Tuning an antibody Fv against a YbjN domain-containing protein

The target is a YbjN domain-containing protein from Bacteroidota: MTSIETVKQYIRHLCADIGVNADDIYNEQTGAWYFVQGSSTIEVFLTAQKNPEQEQQIFIRCMSPLCAIPRDIPKQFMLYKTALAINATYLGYKLTADESRGILCAVTERNIEGMDYTEMINLIRDLGFWAGKLDLFLKKEMLAS

We start from this antibody Fv: VH: QVQLVQSGAEVKKPGSSVKVSCKASGGTYTSNQYSWVRQAPGQGLEWMGWIDSHIGVTNYAQKFQGRVIITADESSNTAYMELNSLKSEDTAVYYCAKKSLKKVRLGLSVLTWGLNIWGQGTMVTVSS VL: DIVLTQTPLSLPVSLGDQASISCRSSQSLLDSNGNNSVHWYLQKPGQSPKLLIYKTSKRASGVPDRFSGSGSGTDFTLKISRVEAEDLGVYFCSQQFVDGRVTFGAGTKLELK

Predicted starting complex, target first:
Amino acid sequence: MTSIETVKQYIRHLCADIGVNADDIYNEQTGAWYFVQGSSTIEVFLTAQKNPEQEQQIFIRCMSPLCAIPRDIPKQFMLYKTALAINATYLGYKLTADESRGILCAVTERNIEGMDYTEMINLIRDLGFWAGKLDLFLKKEMLAS
Amino acid sequence: QVQLVQSGAEVKKPGSSVKVSCKASGGTYTSNQYSWVRQAPGQGLEWMGWIDSHIGVTNYAQKFQGRVIITADESSNTAYMELNSLKSEDTAVYYCAKKSLKKVRLGLSVLTWGLNIWGQGTMVTVSS
Amino acid sequence: DIVLTQTPLSLPVSLGDQASISCRSSQSLLDSNGNNSVHWYLQKPGQSPKLLIYKTSKRASGVPDRFSGSGSGTDFTLKISRVEAEDLGVYFCSQQFVDGRVTFGAGTKLELK
Repeated sequence: MTSIETVKQYIRHLCADIGVNADDIYNEQTGAWYFVQGSSTIEVFLTAQKNPEQEQQIFIRCMSPLCAIPRDIPKQFMLYKTALAINATYLGYKLTADESRGILCAVTERNIEGMDYTEMINLIRDLGFWAGKLDLFLKKEMLAS
Repeated sequence: QVQLVQSGAEVKKPGSSVKVSCKASGGTYTSNQYSWVRQAPGQGLEWMGWIDSHIGVTNYAQKFQGRVIITADESSNTAYMELNSLKSEDTAVYYCAKKSLKKVRLGLSVLTWGLNIWGQGTMVTVSS
Repeated sequence: DIVLTQTPLSLPVSLGDQASISCRSSQSLLDSNGNNSVHWYLQKPGQSPKLLIYKTSKRASGVPDRFSGSGSGTDFTLKISRVEAEDLGVYFCSQQFVDGRVTFGAGTKLELK
């Protein structure tokens, strides 16, 4: 059993606890499981990178779409500046631009090594909670400008 | 049980515009996405586009790009589809449709797949 | 773009018959896990479409077990084991892309002989 397989078993366990089949919420093209908390979608997937020693590290990553990136350059600049200020101030997540979808996302990740089931659930639910708060804040901030 | 209620039938002249509304009501939370699908008399289903009413992102079918504008008001749970430069070929029933949420535990929900909530349809007739 | 080709376009049946409707995708829908995203809808005369099958083989809520879906890659099938009068109408296959775009097949009319 690999570390990846353990996380997949955690996902199946979470889905069973909530009364769904994990395959029903998995998208094969994106490699992600899709959850919703409040109005926020949470995309959960595994990704890999190599450390300087060329050893593969596996991360679980959670992403939540927050808002469209405005095409108006002054508004886009204000959004990015606000996102960077949030990243400097708050912990446990970061705001990123997904240019392929034209959206700003909240993101969190961790190395799967040593992660247990409760830690995975908290990672997912904490992001969903903060994405909900961020959605409301960003809408007010962008409208007020 | 969520319902989608659309605005009433319209008769339009060629070259004009139509704006159809779709209000979601009568249940707990559904997805933020509204799809618009039309069906000309005696013909099949044709997807026009969708909006995510929460994040404000749209995606339009290439055939309608430049003529369709899909908007939403999240606070009123209402989406709108506006089709401009109407032609007789635009005579159709226009549907809105959504995915539902499956109620879950631990504060999490999941989306169902496929469009399982449909509005009643809005007949738009374009006649010269 | 993906094109969904349904056959037949018209399927005359007697009540109690088995019926089979084909949907062929212009590109493979299979990914590394072999899962599929073809969906099936029934539209009865004068009604909105209703979802029958999602993700190729999973029945929507309230759909009788006489409906079954199968397939992978480019070839997908909807079967009705014993046609009832309430099953008459037009059947559409459909696919949804990751970015939310949707395509429909042209439809198959299930009608009495």

Every structure and outcome here is a computer prediction, untested by experiment. Numbering runs sequentially along each chain and follows no antibody scheme. Antibody residues are marked heavy or light, and all others are the target's.

The site spans helices, strands and loops. Heavy CDR-H3 lies across a hydrophobic patch made of target I18, V20, I25 and V36. CDR-H2 meets the strand from P65 to A68, along with helical D135 and K139. The light chain faces an acidic stretch containing D23, D24 and E28. The starting design is our first lead.

1. We begin in CDR-H2 with heavy H54Q + I55E, which underperforms the start in silico. The histidine hydrogen-bonds to target D135 and K139, while the isoleucine rests against P65, L66 and C67. The variant cannot be placed reliably, so its contacts are unknown. A charge on that nonpolar strand is plausibly costly, but either edit could be responsible.

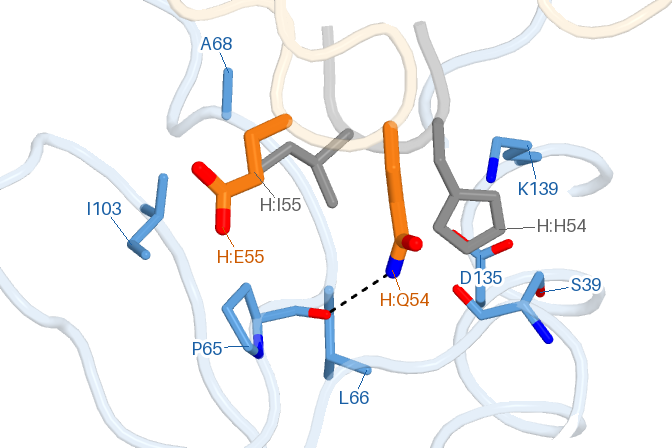
Heavy H54Q + I55E, with old side chains gray, new ones orange and target residues blue, including P65, L66, D135 and K139. Each close-up shows one of several predicted models, with close polar atoms joined by dashes; some don't hold up in repeat predictions, and the text doesn't count them.

2. Light K55I, in CDR-L2, underperforms the current lead. The lysine forms a salt bridge with target E28 and hydrogen-bonds to the backbone of D23 and Y26. An isoleucine side chain can do neither, which may be why no dependable binding arrangement emerges.

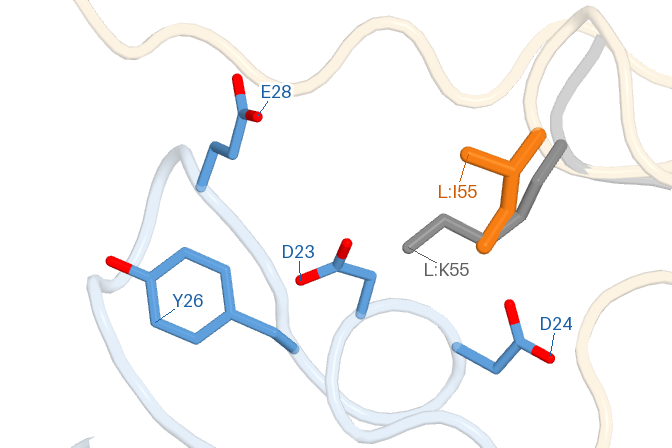
Light K55I beside target D23, D24, Y26 and E28.

3. In CDR-H3, heavy L101F + K102I comes out about level, and the current lead stays. Phenylalanine keeps the leucine's contact with target V36. Isoleucine keeps the lysine's contact with V20 but gives up its hydrogen bond to the G19 backbone. Some nearby packing against I18 also goes. Together, these hydrophobic replacements seem tolerated, with no net benefit.

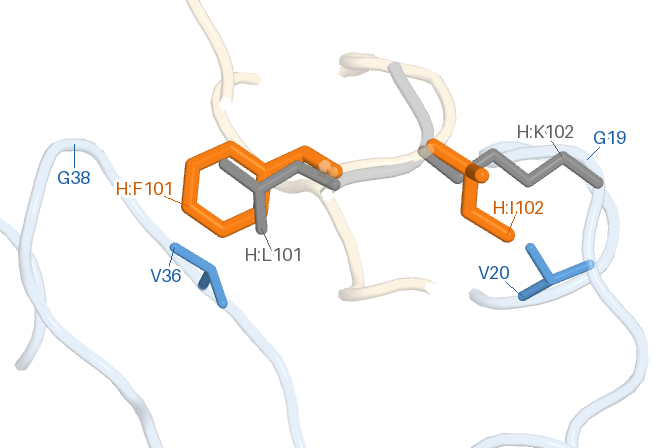
Heavy L101F + K102I with target G19, V20, V36 and G38.

4. Heavy G107K + light Y54R pairs a CDR-H3 edit with a framework edit. It roughly matches the current lead and is not kept. The lysine, like the glycine, only grazes target V36 and Q37. The arginine turns a marginal contact with D24 into a salt bridge, but heavy R105 and L106 come away from I18, so gains and losses may cancel.

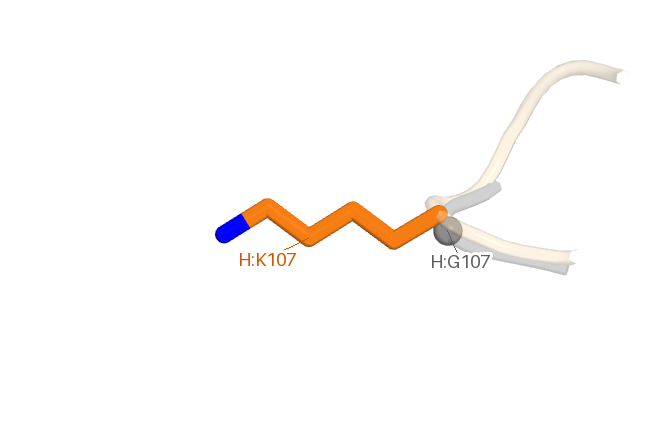
Heavy G107K, with no target residue near enough to draw.

5. Heavy R105K + L111P, both in CDR-H3, outperforms the current lead in silico by a wide margin. The lysine lies against target I18, as the arginine does. Where the leucine only brushes V36, the proline settles against Y34, and heavy W113 now reaches that ring too. Proline restricts the backbone and may hold the loop in a shape that suits this surface, although we cannot divide the credit between the edits. Both are carried forward.

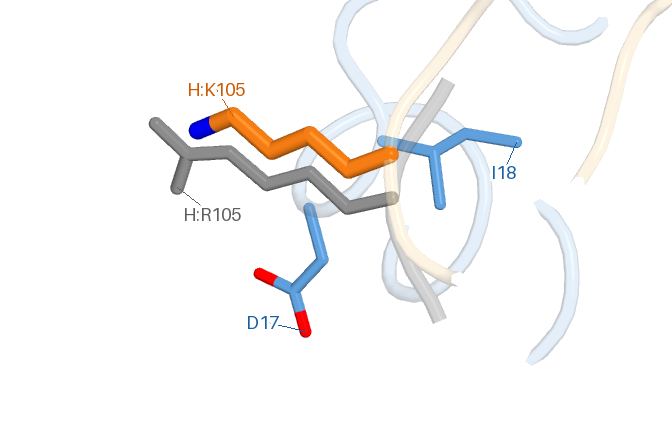
Heavy R105K next to target D17 and I18.

6. With heavy L108E + V110S, in the same loop, the variant underperforms heavily. In the current lead, the leucine leans on target Q37 and the valine on I25. The variant has no trustworthy pose to compare. Both edits make a hydrophobic side chain polar, which probably suits this largely nonpolar patch poorly.

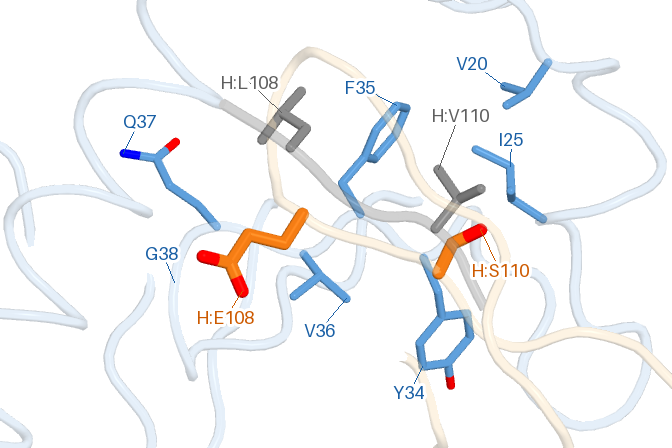
Heavy L108E + V110S among target V20, I25, Y34, V36 and Q37.

7. Heavy L101V + W113P, also in CDR-H3, falls far short of the current lead. Valine preserves the contact with target V36. The tryptophan, however, covers I25, N27 and Y34 and hydrogen-bonds to the D24 backbone, whereas proline merely sits against D24. Losing the broad indole ring is a likely cause, though the valine may contribute.

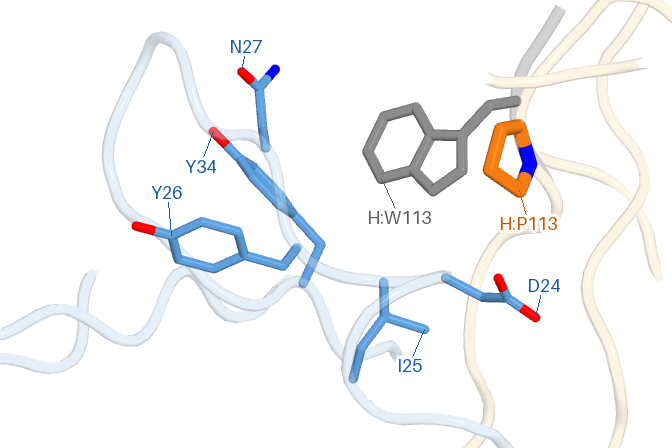
Heavy W113P with target D24, I25, N27 and Y34.

8. Next is heavy L108R, which underperforms in silico. The leucine's packing against target Q37 gives way to glancing contacts with V36, Q37 and R125, and heavy L106 loses I18. The position appears to prefer a nonpolar side chain to a charged one, consistent with the earlier glutamate variant.

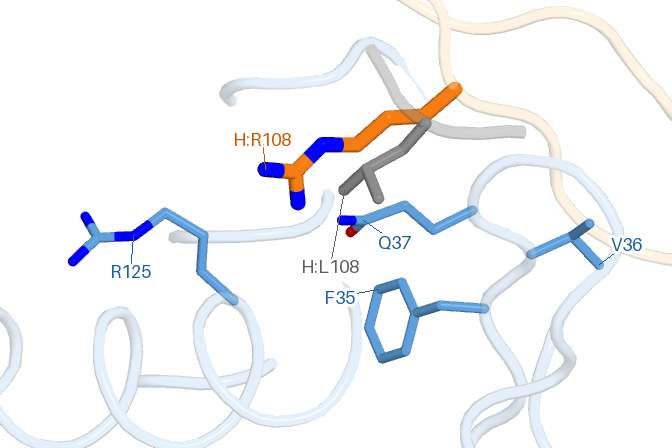
Heavy L108R near target F35, V36, Q37 and R125.

9. Heavy V104I adds a single carbon to CDR-H3, and the variant underperforms by a large margin. Valine touches target I18 and V20, while isoleucine retains only I18. Heavy L106 also shifts from I18 to R125, and heavy W113 leaves Y34. This suggests a fit so close that even a conservative edit can disturb the rest of the loop.

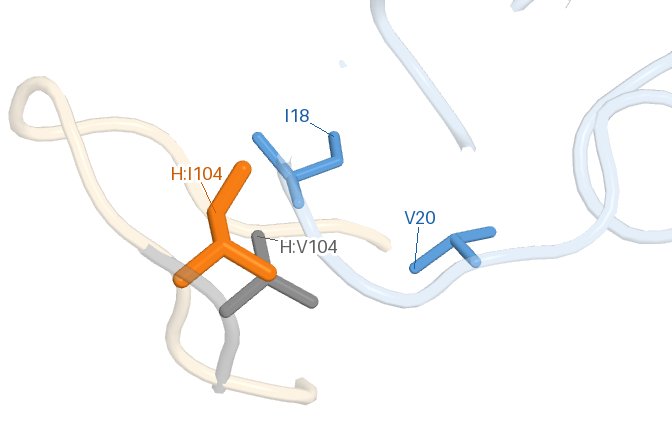
Heavy V104I beside target I18 and V20.

10. One residue along, heavy K105H strongly underperforms the current lead. The lysine lies against target I18, but histidine only skims L14 and I18. Heavy L106 again trades I18 for R125. Lysine and arginine both have a long, flexible hydrocarbon stem, and that may be what this position needs.

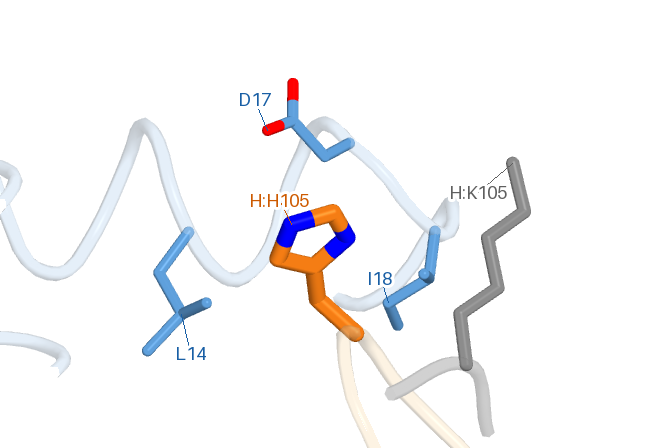
Heavy K105H with target L14, D17 and I18.

11. For heavy V110F, the result is a steep drop in silico. Valine nestles against target I25, whereas the phenylalanine variant yields no reliable placement. The ring is probably too bulky. Taken with the earlier serine variant, this points to a side chain that is both small and hydrophobic.

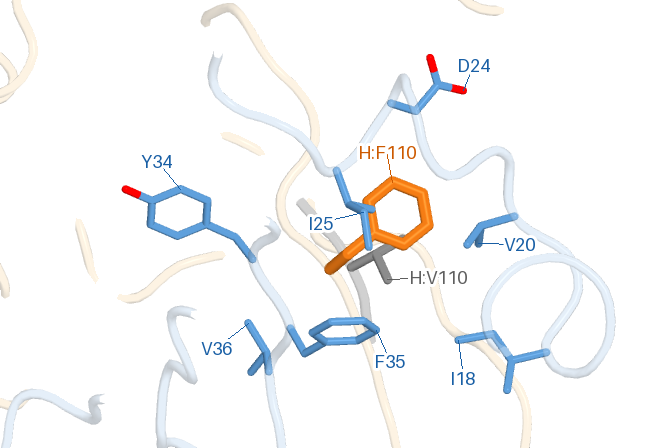
Heavy V110F among target I18, V20, I25, Y34, F35 and V36.

12. Back in CDR-H2, heavy V57Q performs on a par with the current lead and is not adopted. Valine contacts target A68 and I103. Glutamine keeps I103 and exchanges the A68 contact for a hydrogen bond to the R101 backbone, apparently an even trade.

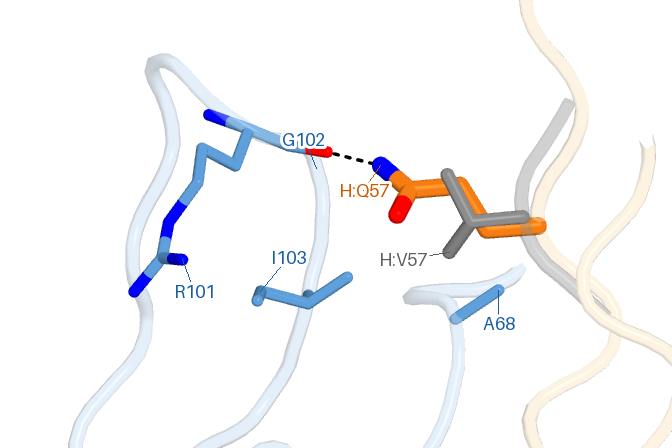
Heavy V57Q near target A68, R101 and I103.

13. Heavy L101V + L106A shortens two CDR-H3 leucines, and it underperforms. The leucines reach target V36 and I18 respectively, but neither replacement holds a lasting contact. Lost hydrophobic reach is a reasonable explanation, though the cost of each edit is unresolved.

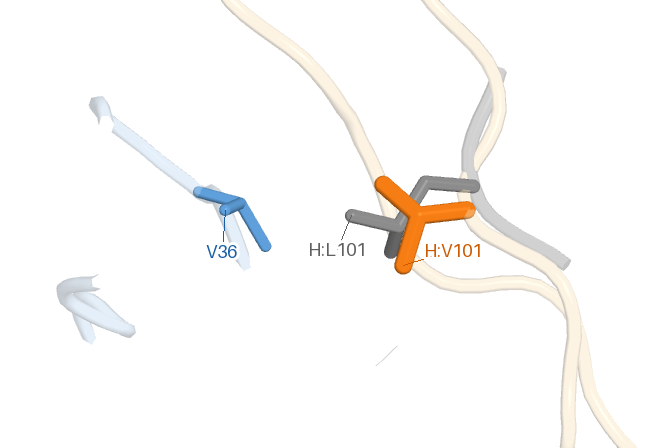
Heavy L101V with target V36.

14. Heavy G107L, in the middle of CDR-H3, underperforms severely in silico. Glycine and leucine both make only faint contact around target V36 and Q37, so the contacts do not explain the result. Nor is glycine strictly required, since lysine is tolerated here in variant 4, albeit with a partner edit and on an earlier lead.

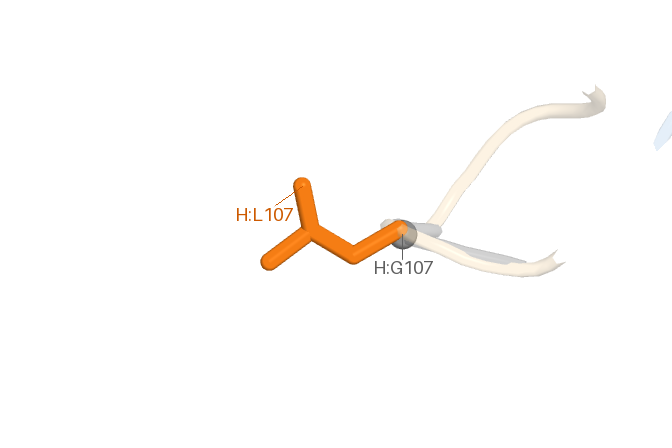
Heavy G107L, with no target residue within drawing range.

15. Light D31K reverses a charge in CDR-L1, and it outperforms the current lead. The aspartate sits at the fringe of target E28, acid beside acid. The lysine makes no persistent contact, so we cannot credit a new salt bridge. More likely, the edit relieves repulsion and complements the acidic stretch from a distance. This variant becomes the current lead.

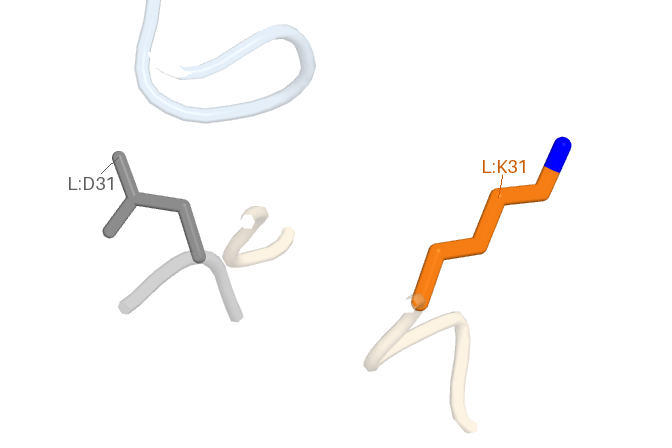
Light D31K, with the old binder laid onto the new pose and no target residue close enough to draw.

16. Returning to CDR-H3, heavy L106Y underperforms in silico. Tyrosine keeps the leucine's contact with target I18, adds L14 and hydrogen-bonds to D17, while heavy K105 gains a salt bridge to D17. Farther away, heavy H54 loses its backbone hydrogen bond to K139, and heavy W113 loses N27. The local gains may come at the expense of the overall fit.

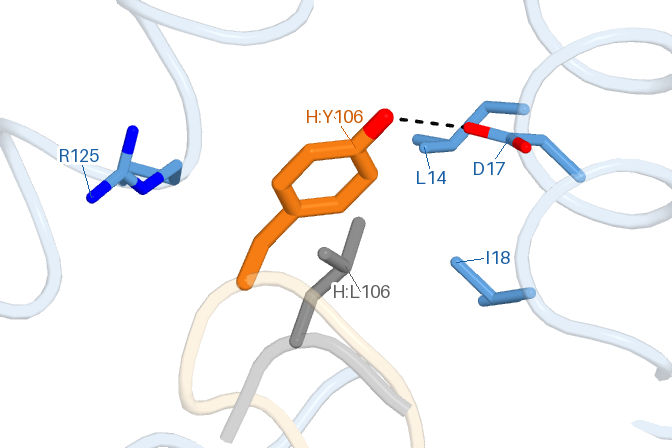
Heavy L106Y with target L14, D17, I18 and R125.

17. Heavy L106Y + light Q96E combines that tyrosine with a CDR-L3 edit, and it underperforms the current lead. The tyrosine again adds a hydrogen bond to target D17 while keeping I18. The glutamine's slight contact with Q29 disappears with glutamate, and light K55 loses its salt bridge to E28. Another acid may be unwelcome here, but the tyrosine underperforms on its own, so we cannot single out the glutamate.

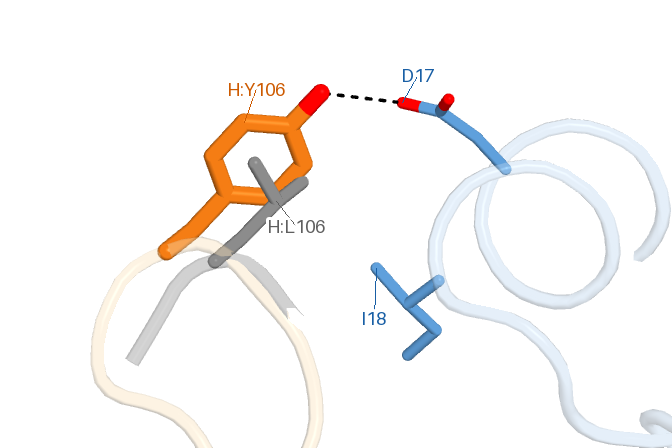
Heavy L106Y beside target D17 and I18.

The best design overall is variant 15, which carries heavy R105K + heavy L111P + light D31K. It far outperforms the start in silico, and its interface is predicted with moderate confidence.

Here is its sequence: VH: QVQLVQSGAEVKKPGSSVKVSCKASGGTYTSNQYSWVRQAPGQGLEWMGWIDSHIGVTNYAQKFQGRVIITADESSNTAYMELNSLKSEDTAVYYCAKKSLKKVKLGLSVPTWGLNIWGQGTMVTVSS VL: DIVLTQTPLSLPVSLGDQASISCRSSQSLLKSNGNNSVHWYLQKPGQSPKLLIYKTSKRASGVPDRFSGSGSGTDFTLKISRVEAEDLGVYFCSQQFVDGRVTFGAGTKLELK

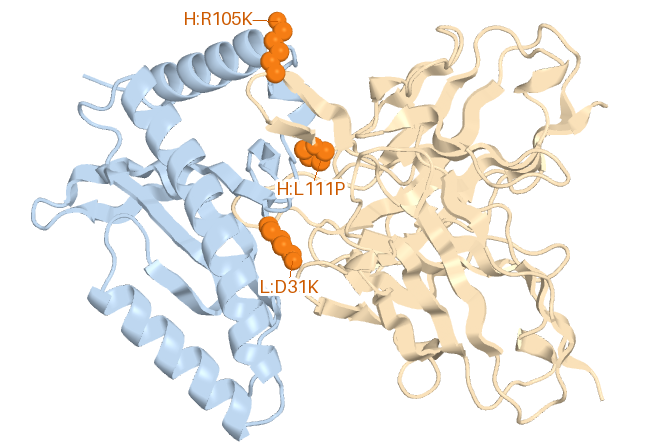
The whole final complex, with the target pale blue, the binder pale orange and side chains that differ from the start as orange spheres.

So what does this target want? The predictions favor a closely fitted, largely hydrophobic CDR-H3. That means compact valines at heavy 104 and 110 against target I18 and I25, and leucines at heavy 101, 106 and 108 against V36, I18 and Q37. They favor heavy K105 and P111 as a pair, lying on I18 and Y34, with the ring of heavy W113 spread across I25, N27 and Y34.

Around that loop, they favor keeping heavy H54 for hydrogen bonds to D135 and K139, together with hydrophobic heavy I55 on the strand. Heavy 57 accepts valine or glutamine. Toward the acidic stretch, the preference is for positive charge, with light K55 bridging to E28 and lysine at light 31.

The things to avoid, by these predictions, are charged or polar replacements at the nonpolar contacts of CDR-H3, extra bulk at its valines, shortening heavy L101 and L106 together, histidine at heavy 105 and leucine at heavy 107. And as tyrosine at heavy 106 shows, added local contacts need not improve predicted binding.